Met72 lies in a helix of the target, a NIPSNAP domain-containing protein from Actinomycetes, and its flexible, sulfur-bearing side chain is one of several nonpolar groups at the binding site. Nearby are the target's Tyr20, Phe77, Met81, Pro86 and Ile89, along with charged Glu65, Lys66 and Glu69. The binder is a helical miniprotein of 86 residues. All structures and binding effects described here are computed predictions, not laboratory measurements.

Target sequence: MRTYELRAYTLSSREAFDSYRTVHYPRHPTGFAHHGVGLHGLWTAQDGSLVLYALVSYAEGEDPEKVAERFMRSAEFQADMAGFDPSTIVDVTTTRFKPSAGSPLL

Starting binder sequence: QAREEIKRLLRKVKRAYRERASVEDILEEMLELVDEMKRHGDPEMADVYEAIEEKLKRHRERGDADYDSLGNILFSLIYLLHTRLR

In silico complex, binder last:
Amino acid sequence: MRTYELRAYTLSSREAFDSYRTVHYPRHPTGFAHHGVGLHGLWTAQDGSLVLYALVSYAEGEDPEKVAERFMRSAEFQADMAGFDPSTIVDVTTTRFKPSAGSPLL
Amino acid sequence: QAREEIKRLLRKVKRAYRERASVEDILEEMLELVDEMKRHGDPEMADVYEAIEEKLKRHRERGDADYDSLGNILFSLIYLLHTRLR
């Protein structure tokens, strides 16, 4: 069973938010796959807040934060994020899930 | 307190990066931050803090840091503060 994680990234400006959402985050799936990370959804808040929600998954037995941090130090992540200013990230939150029987994501 | 000092150091690094301080200055501020995280951060993440410190020291030694590579490390430090610092 994979571990699932909803990440919420809050950006400091609409420009940073749009760039992260439309340019940088969509580049991740290839590098994610090399590190055993799955991307299952990418959403914006209905209330117009500058928060990008991403649902990701990790291989069984992996520590999600260690896997994520290893990816963040990788050449793949550097290529994905070229031109983005990370100081515009003002908050990151995570919520983790175990699959329940009958879930389409296992 | 140690948690507040880590937050202060991260704000300092974020400001230096945003304002395009010299790569060497940003790198040294990151080393100060990660040293504080090693002493007072989540012990379950000790190997991660050490890996970041080693990467920063290699950049200092080789003189090959640039804004993109330090940007990656800054992203990682922001992530760790928000997810593993309570």
């Amino acid at each position: 069973m994979r571990t699932y994680e909803l990440r919420a990234y809050t950006l400091s400006s609409r420009e940073a938010f749009d760039s992260y959402r439309t340019v940088h985050y969509p580049r991740h799936p290839t590098g994610f796959a090399h590190h055993g990370v799955g991307l299952h959804g990418l959403w914006t808040a209905q209330d117009g807040s500058l928060v990008l929600y991403a649902l990701v998954s990790y291989a069984e037995g992996e520590d999600p934060e260690k896997v994520a941090e290893r990816f963040m130090r990788s050449a793949e992540f550097q290529a994905d994020m070229a031109g983005f200013d990370p100081s515009t990230i003002v908050d990151v939150t995570t919520t983790r899930f175990k699959p329940s029987a009958g879930s389409p994501l296992l | 307190q140690a948690r507040e000092e880590i937050k202060r150091l991260l704000r300092k690094v974020k400001r230096a990066y945003r304002e395009r301080a010299s790569v060497e200055d940003i790198l040294e501020e990151m080393l100060e931050l990660v040293d504080e995280m090693k002493r007072h951060g989540d012990p379950e993440m000790a190997d991660v803090y050490e890996a970041i410190e080693e990467k920063l020291k290699r950049h200092r030694e080789r003189g090959d840091a640039d804004y993109d590579s330090l940007g990656n490390i800054l992203f990682s430090l922001i992530y760790l503060l928000h997810t593993r610092l309570r």

Each variant is built on the best design so far and compared with it, beginning with the starting binder.

## Variant 1: position 47

Asp47, in the binder's third helix, forms a salt bridge with the target's Lys66. What does p.Asp47Leu do?

Predicted affinity decreases sharply. Leu47 finds no steady partner, and the binder's Tyr79 loses touch with the target's Glu65. Leucine is similar to aspartate in size but uncharged, so the lost pairing with lysine is the likely cause.

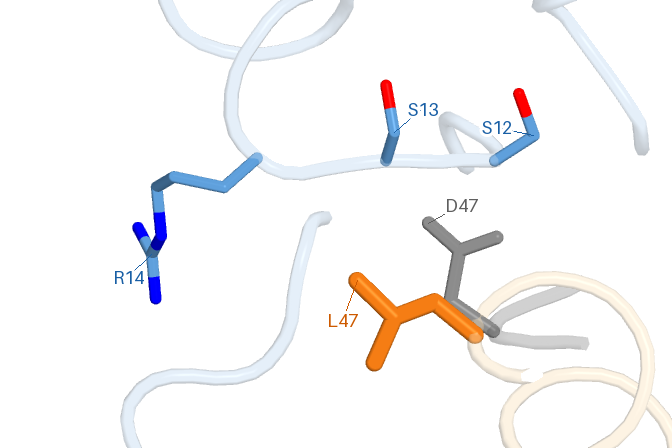
p.Asp47Leu with the old binder overlaid on the new pose, showing the old side chain in gray, the new one in orange and target Ser12, Ser13 and Arg14 in blue. The close-ups each come from a single predicted structure, whose polar contacts are dashed; the discussion ignores those that don't recur across predictions.

## Variant 2: positions 75 and 84

In the binder's fourth helix, Phe75 nestles among the target's Tyr9, Tyr20, Met72, Phe77, Met81, Pro86 and Ile89, while Arg84 forms a salt bridge with target Glu65. How does p.Phe75Leu + p.Arg84Met fare?

It is predicted to bind far worse. Leu75 reaches only Phe77, Met81 and Pro86, and Met84 has no lasting contact. The binder's Tyr79 gains a hydrogen bond to target Tyr20, but a less well filled pocket and a missing salt bridge probably outweigh it. This variant cannot separate the two mutations.

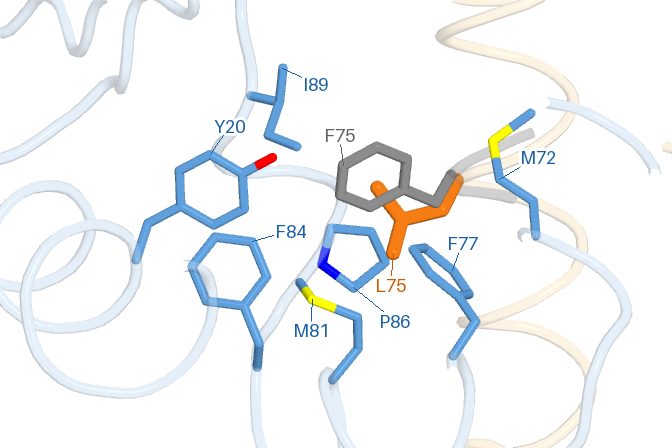
p.Phe75Leu among target Tyr20, Met72, Phe77, Met81, Phe84, Pro86 and Ile89.

## Variant 3: position 75

What happens with p.Phe75Val alone, which puts a short, branched side chain where the binder's ring meets that same nonpolar cluster?

The mutation is predicted to impair binding severely. Val75 touches only the target's Phe77 and Pro86. As with leucine, contact with Tyr20, Met72 and Ile89 disappears, suggesting that this pocket needs the reach and broad face of a ring as well as hydrophobicity.

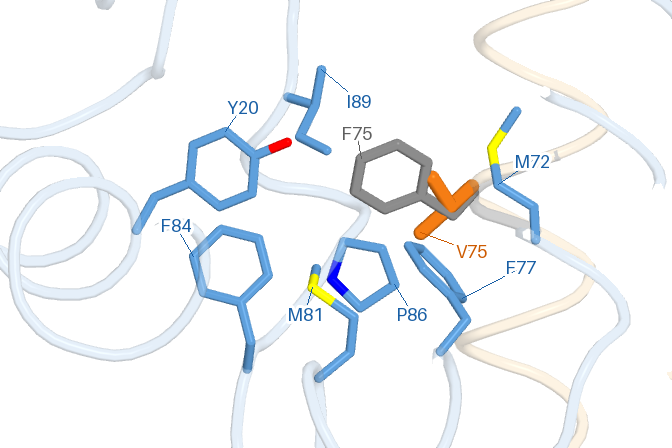
p.Phe75Val beside target Tyr20, Met72, Phe77, Met81, Phe84, Pro86 and Ile89.

## Variant 4: positions 68 and 80

Also in the fourth helix, the binder's Asp68 only grazes target Gln78 and Gly83, and its Leu80 rests against target Glu69. What follows from p.Asp68Leu + p.Leu80Met?

Predicted affinity falls steeply. The binder can no longer be placed reliably on the target, so there are no new contacts to interpret, and either mutation could be responsible.

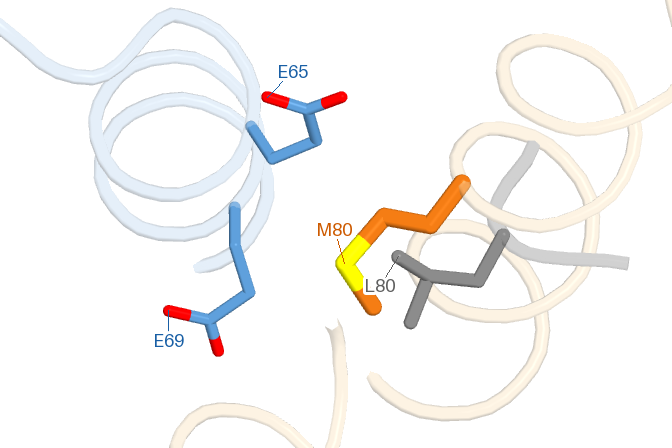
p.Leu80Met with target Glu65 and Glu69.

## Variant 5: positions 71 and 83

The binder's Gly71 is at the fringe of target Pro86, and its Thr83 skims target Glu65, Val92 and Thr94. How do the larger side chains of p.Gly71Ser + p.Thr83Leu affect binding?

This variant is predicted to bind much worse. Both new residues make contact, Ser71 with Pro86 and Leu83 with the target strand at Val92, Thr93 and Thr94. However, the binder's Phe75 loses target Tyr20 and Met72. Added bulk at one or both positions may nudge the helix and unseat the ring.

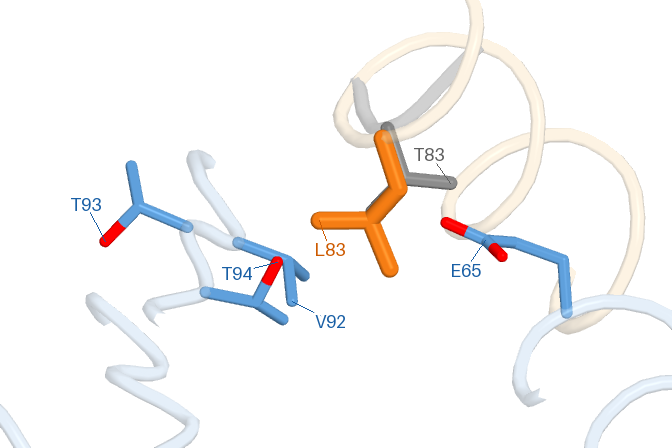
p.Thr83Leu near target Glu65, Val92, Thr93 and Thr94.

## Variant 6: position 80

The binder's Leu80 leans on just Glu69 of the target. What is the effect of p.Leu80Phe?

Predicted affinity increases, and this becomes the best design so far. Phe80 lies across the target's Glu65, Ala68, Glu69 and Met72. The ring probably helps by covering more of this helix, including the nonpolar stems of the glutamates. Nearby contacts rearrange too: the binder's Glu44 and Met45 let go of target Lys66, while its Asp47 settles against that lysine.

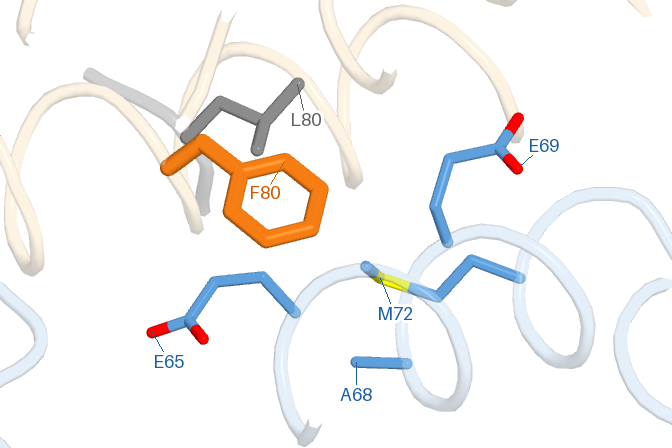
p.Leu80Phe against target Glu65, Ala68, Glu69 and Met72.

## Variant 7: position 84

With Phe80 carried forward, the binder's Arg84 still pairs with target Glu65, although it also lies near the like-charged target Arg96. How does p.Arg84Ala compare?

It is predicted to bind worse. Ala84 makes no stable contact, and the binder's Val48, Ser76 and Ile78 each lose a neighbor on the target. The salt bridge and packing with Glu65 seem to be worth more than any relief from repulsion by Arg96.

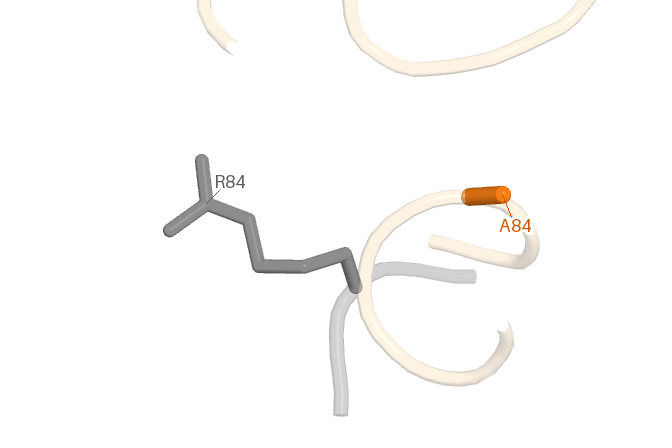
p.Arg84Ala with the old binder overlaid on the new pose and no target residue near enough to draw.

## Variant 8: position 76

The binder's small Ser76 now sits against target Met72. What does a long, charged side chain do here, in p.Ser76Arg?

The result is a large drop in predicted affinity. Arg76 hydrogen-bonds to the backbone of target Ile89 and Val90, while the binder's Asp47 loses its salt bridge to target Lys66. Arginine probably does not fit where serine does, and its new bonds may reflect a displaced binder.

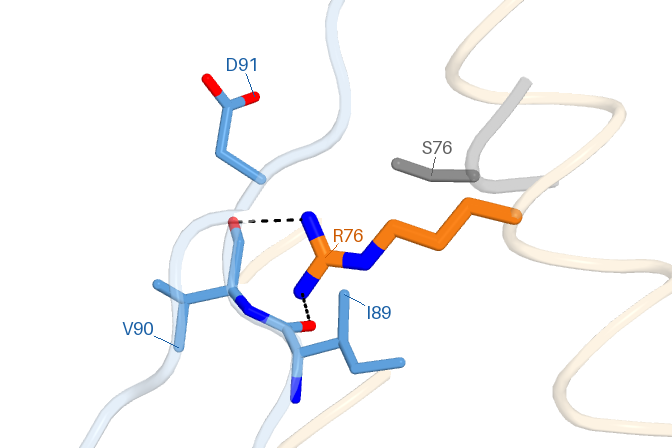
p.Ser76Arg near target Ile89, Val90 and Asp91, with the old binder overlaid on the new pose.

## Variant 9: positions 18 and 84

Arg18, in the binder's first helix, brushes target Asp85 and Ser87, and binder Arg84 pairs with target Glu65. What comes of p.Arg18Leu + p.Arg84Asp?

The pair is predicted to impair binding greatly. Leu18 remains at the margin, and Asp84 holds no steady contact. Aspartate could in principle attract target Arg96, but it is short and shares Glu65's charge. Losing the salt bridge fits the other mutations at position 84, though p.Arg18Leu may contribute.

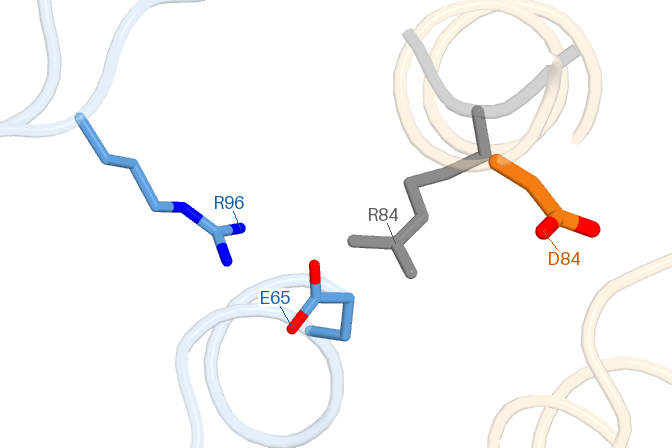
p.Arg84Asp with target Glu65 and Arg96.

## Variant 10: positions 80 and 81

The binder's Phe80 covers the target helix from Glu65 to Met72, whereas its Leu81 has no regular target partner. What about p.Phe80Leu + p.Leu81Val?

Predicted affinity decreases. Leu80 again reaches only Glu69, and Val81 stays out of the interface. This largely reverses the contact changes of variant 6, so removing the ring is the likelier cause, although an effect of valine on the binder's helix cannot be excluded.

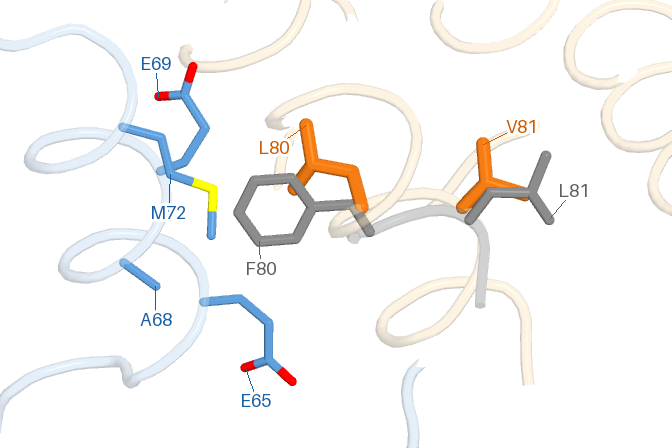
p.Phe80Leu + p.Leu81Val with target Glu65, Ala68, Glu69 and Met72.

## Variant 11: position 18

The binder's Arg18 has only glancing contact with target Asp85 and Ser87. Which way does p.Arg18Trp move the prediction?

The variant is predicted to bind worse. Trp18 does rest against Asp85, and the other contacts hold, so contacts alone do not explain the result. A positive charge may simply suit this acidic neighbor better than a large ring does.

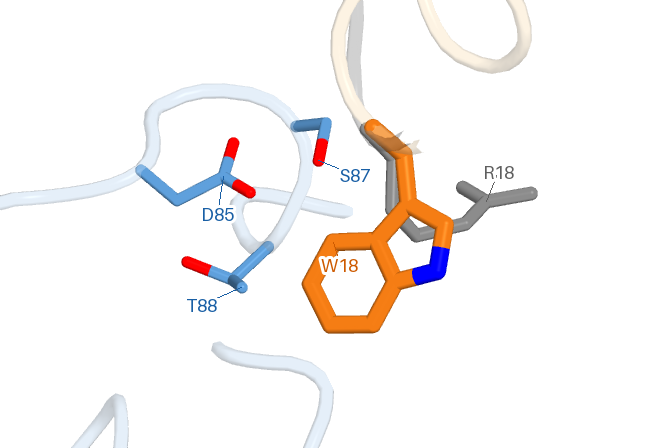
p.Arg18Trp beside target Asp85, Ser87 and Thr88.

## Variant 12: positions 55 and 72

Lys55, in the binder's third helix, hydrogen-bonds to the backbone of target Arg73, and Asn72, in the fourth, lies against target Phe77 and Gln78. What is the outcome of p.Lys55Gly + p.Asn72Val?

Together they are predicted to improve binding, and both are carried forward in the new best design so far. Gly55 gives up the hydrogen bond, Val72 keeps the neighbors that asparagine had, and the binder's Phe80 loses target Ala68. Nonpolar valine may suit the ring of Phe77 better, but the contacts show no obvious gain and neither mutation is tested alone.

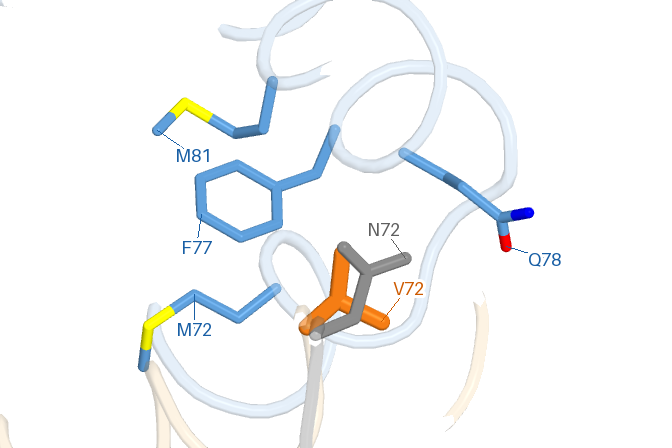
p.Asn72Val near target Met72, Phe77, Gln78 and Met81.

## Variant 13: positions 52 and 69

In this design the binder's Ile52 only just reaches target Glu69, and its Ser69 only just reaches target Gln78. What does p.Ile52His + p.Ser69Asn bring?

Predicted affinity is about the same, and neither mutation is kept. His52 and Asn69 stay at the edge of the interface. Elsewhere, the binder's Phe75 and Phe80 gain some contact while Asp47 and Val48 lose some, and these shifts may roughly cancel.

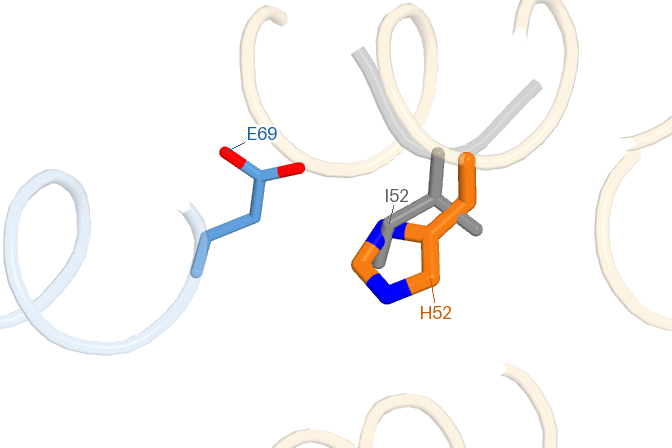
p.Ile52His beside target Glu69.

## Variant 14: positions 18 and 79

The binder's Tyr79 now hydrogen-bonds to Glu5 and Arg7 on a target strand, with its ring against Arg7, Tyr9, Met72 and Val92. Binder Arg18 still skirts target Asp85 and Ser87. How does p.Arg18His + p.Tyr79Thr perform?

It is predicted to bind worse. His18 gains a hydrogen bond to Asp85, but Thr79 scarcely reaches Arg7, Met72 and Val92. The loss of tyrosine's packing and hydrogen bonds plausibly dominates.

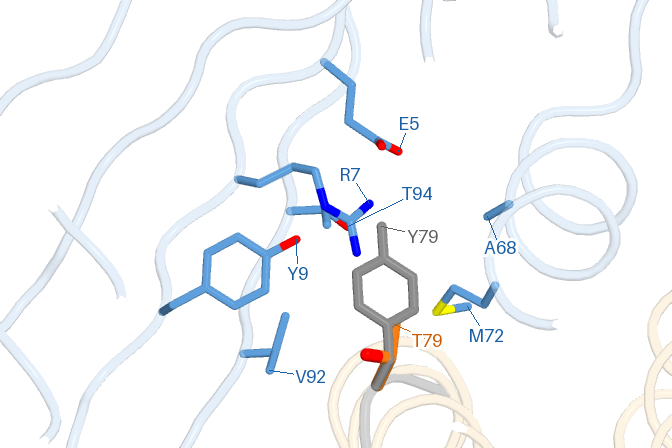
p.Tyr79Thr among target Glu5, Arg7, Tyr9, Ala68, Met72, Val92 and Thr94.

## Variant 15: position 79

What does p.Tyr79Thr do by itself, replacing the binder ring that spans the target's strands and Met72?

Again, predicted affinity decreases, so this mutation is enough to cause a loss without p.Arg18His. Thr79 retains only Met72. Threonine also has a hydroxyl, but apparently on too short a side chain to reach Glu5 and Arg7.

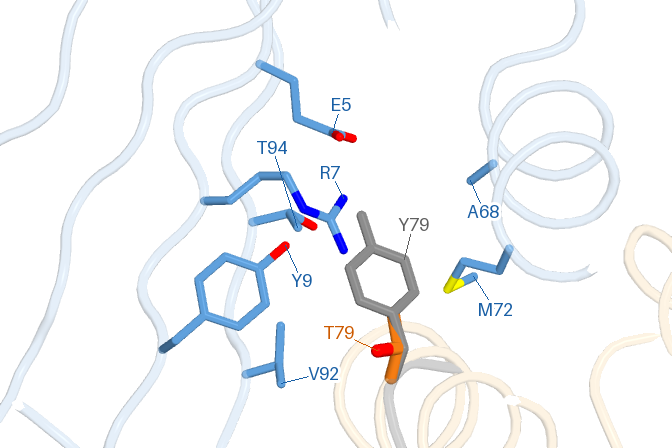
p.Tyr79Thr alone, with target Glu5, Arg7, Tyr9, Ala68, Met72, Val92 and Thr94.

## Variant 16: position 68

The binder's Asp68 makes only faint contact with target Gln78. What is expected of p.Asp68Ser?

It is predicted to bind far worse, and no dependable pose emerges, as in variant 4, which also replaces Asp68. Such slight target contact does not explain the effect. The aspartate might stabilize the binder's own helix or contribute through its charge.

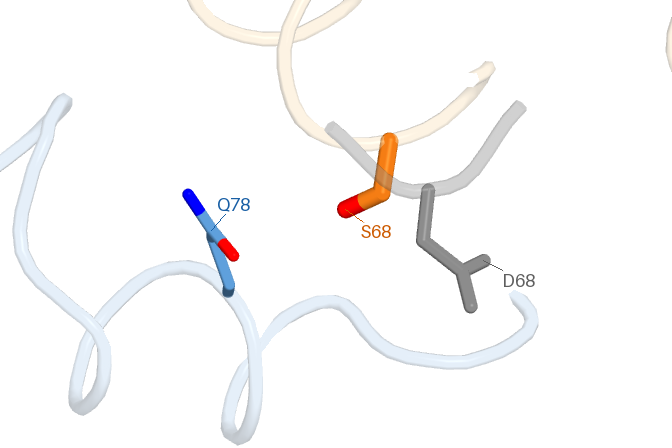
p.Asp68Ser with target Gln78.

## Variant 17: position 80

The binder's Phe80 rests on target Glu65, Glu69 and Met72. How does a small polar residue compare, in p.Phe80Asn?

Predicted affinity decreases greatly. The binder shifts, Asn80 ends up against target Ser87, and the salt bridge between binder Asp47 and target Lys66 is lost. With phenylalanine also outperforming leucine here, a broad nonpolar surface seems to help hold the binder in position.

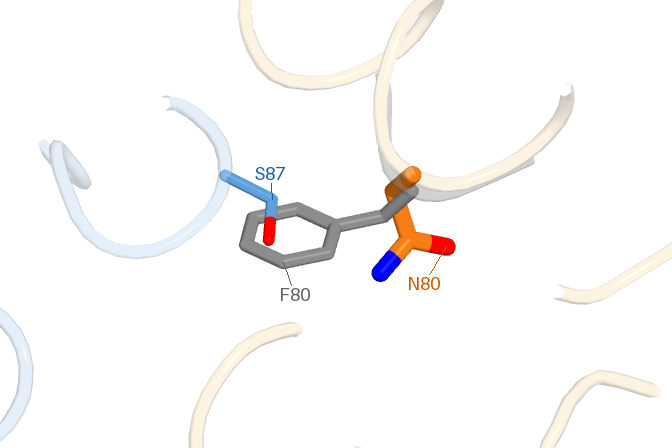
p.Phe80Asn near target Ser87, with the old binder overlaid on the new pose.

## The best design and what the target favors

The best design overall is variant 12, which carries p.Lys55Gly + p.Asn72Val + p.Leu80Phe. It is predicted to bind far better than the starting binder, and its interface is modelled with confidence.

Final binder sequence: QAREEIKRLLRKVKRAYRERASVEDILEEMLELVDEMKRHGDPEMADVYEAIEEGLKRHRERGDADYDSLGVILFSLIYFLHTRLR

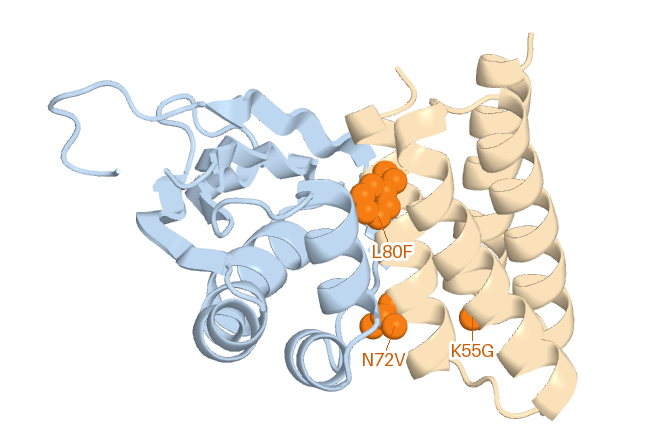
The final complex, with the target in pale blue, the binder in pale orange and the side chains that differ from the start as orange spheres.

The predictions favor a fourth helix with three aromatic residues facing the target, all touching its Met72. Binder Phe75 fills the pocket lined by Tyr20, Phe77, Met81, Pro86 and Ile89. Binder Tyr79 combines packing with hydrogen bonds to Glu5 and Arg7, and binder Phe80 covers the helix bearing Glu65 and Glu69.

Around this core, the predictions favor complementary charges, with binder Asp47 facing target Lys66 and binder Arg84 facing target Glu65. They also favor a small residue at binder position 76, and keeping Asp68 and Arg18 despite their slight contacts. Val72 and Gly55 are supported only as a pair.

The changes to avoid are shrinking the aromatic side chains, removing either salt bridge, and adding bulk at position 76 or at 71 and 83 together. On this target, a new contact often accompanies a decrease in predicted affinity, particularly when established contacts are lost along with it.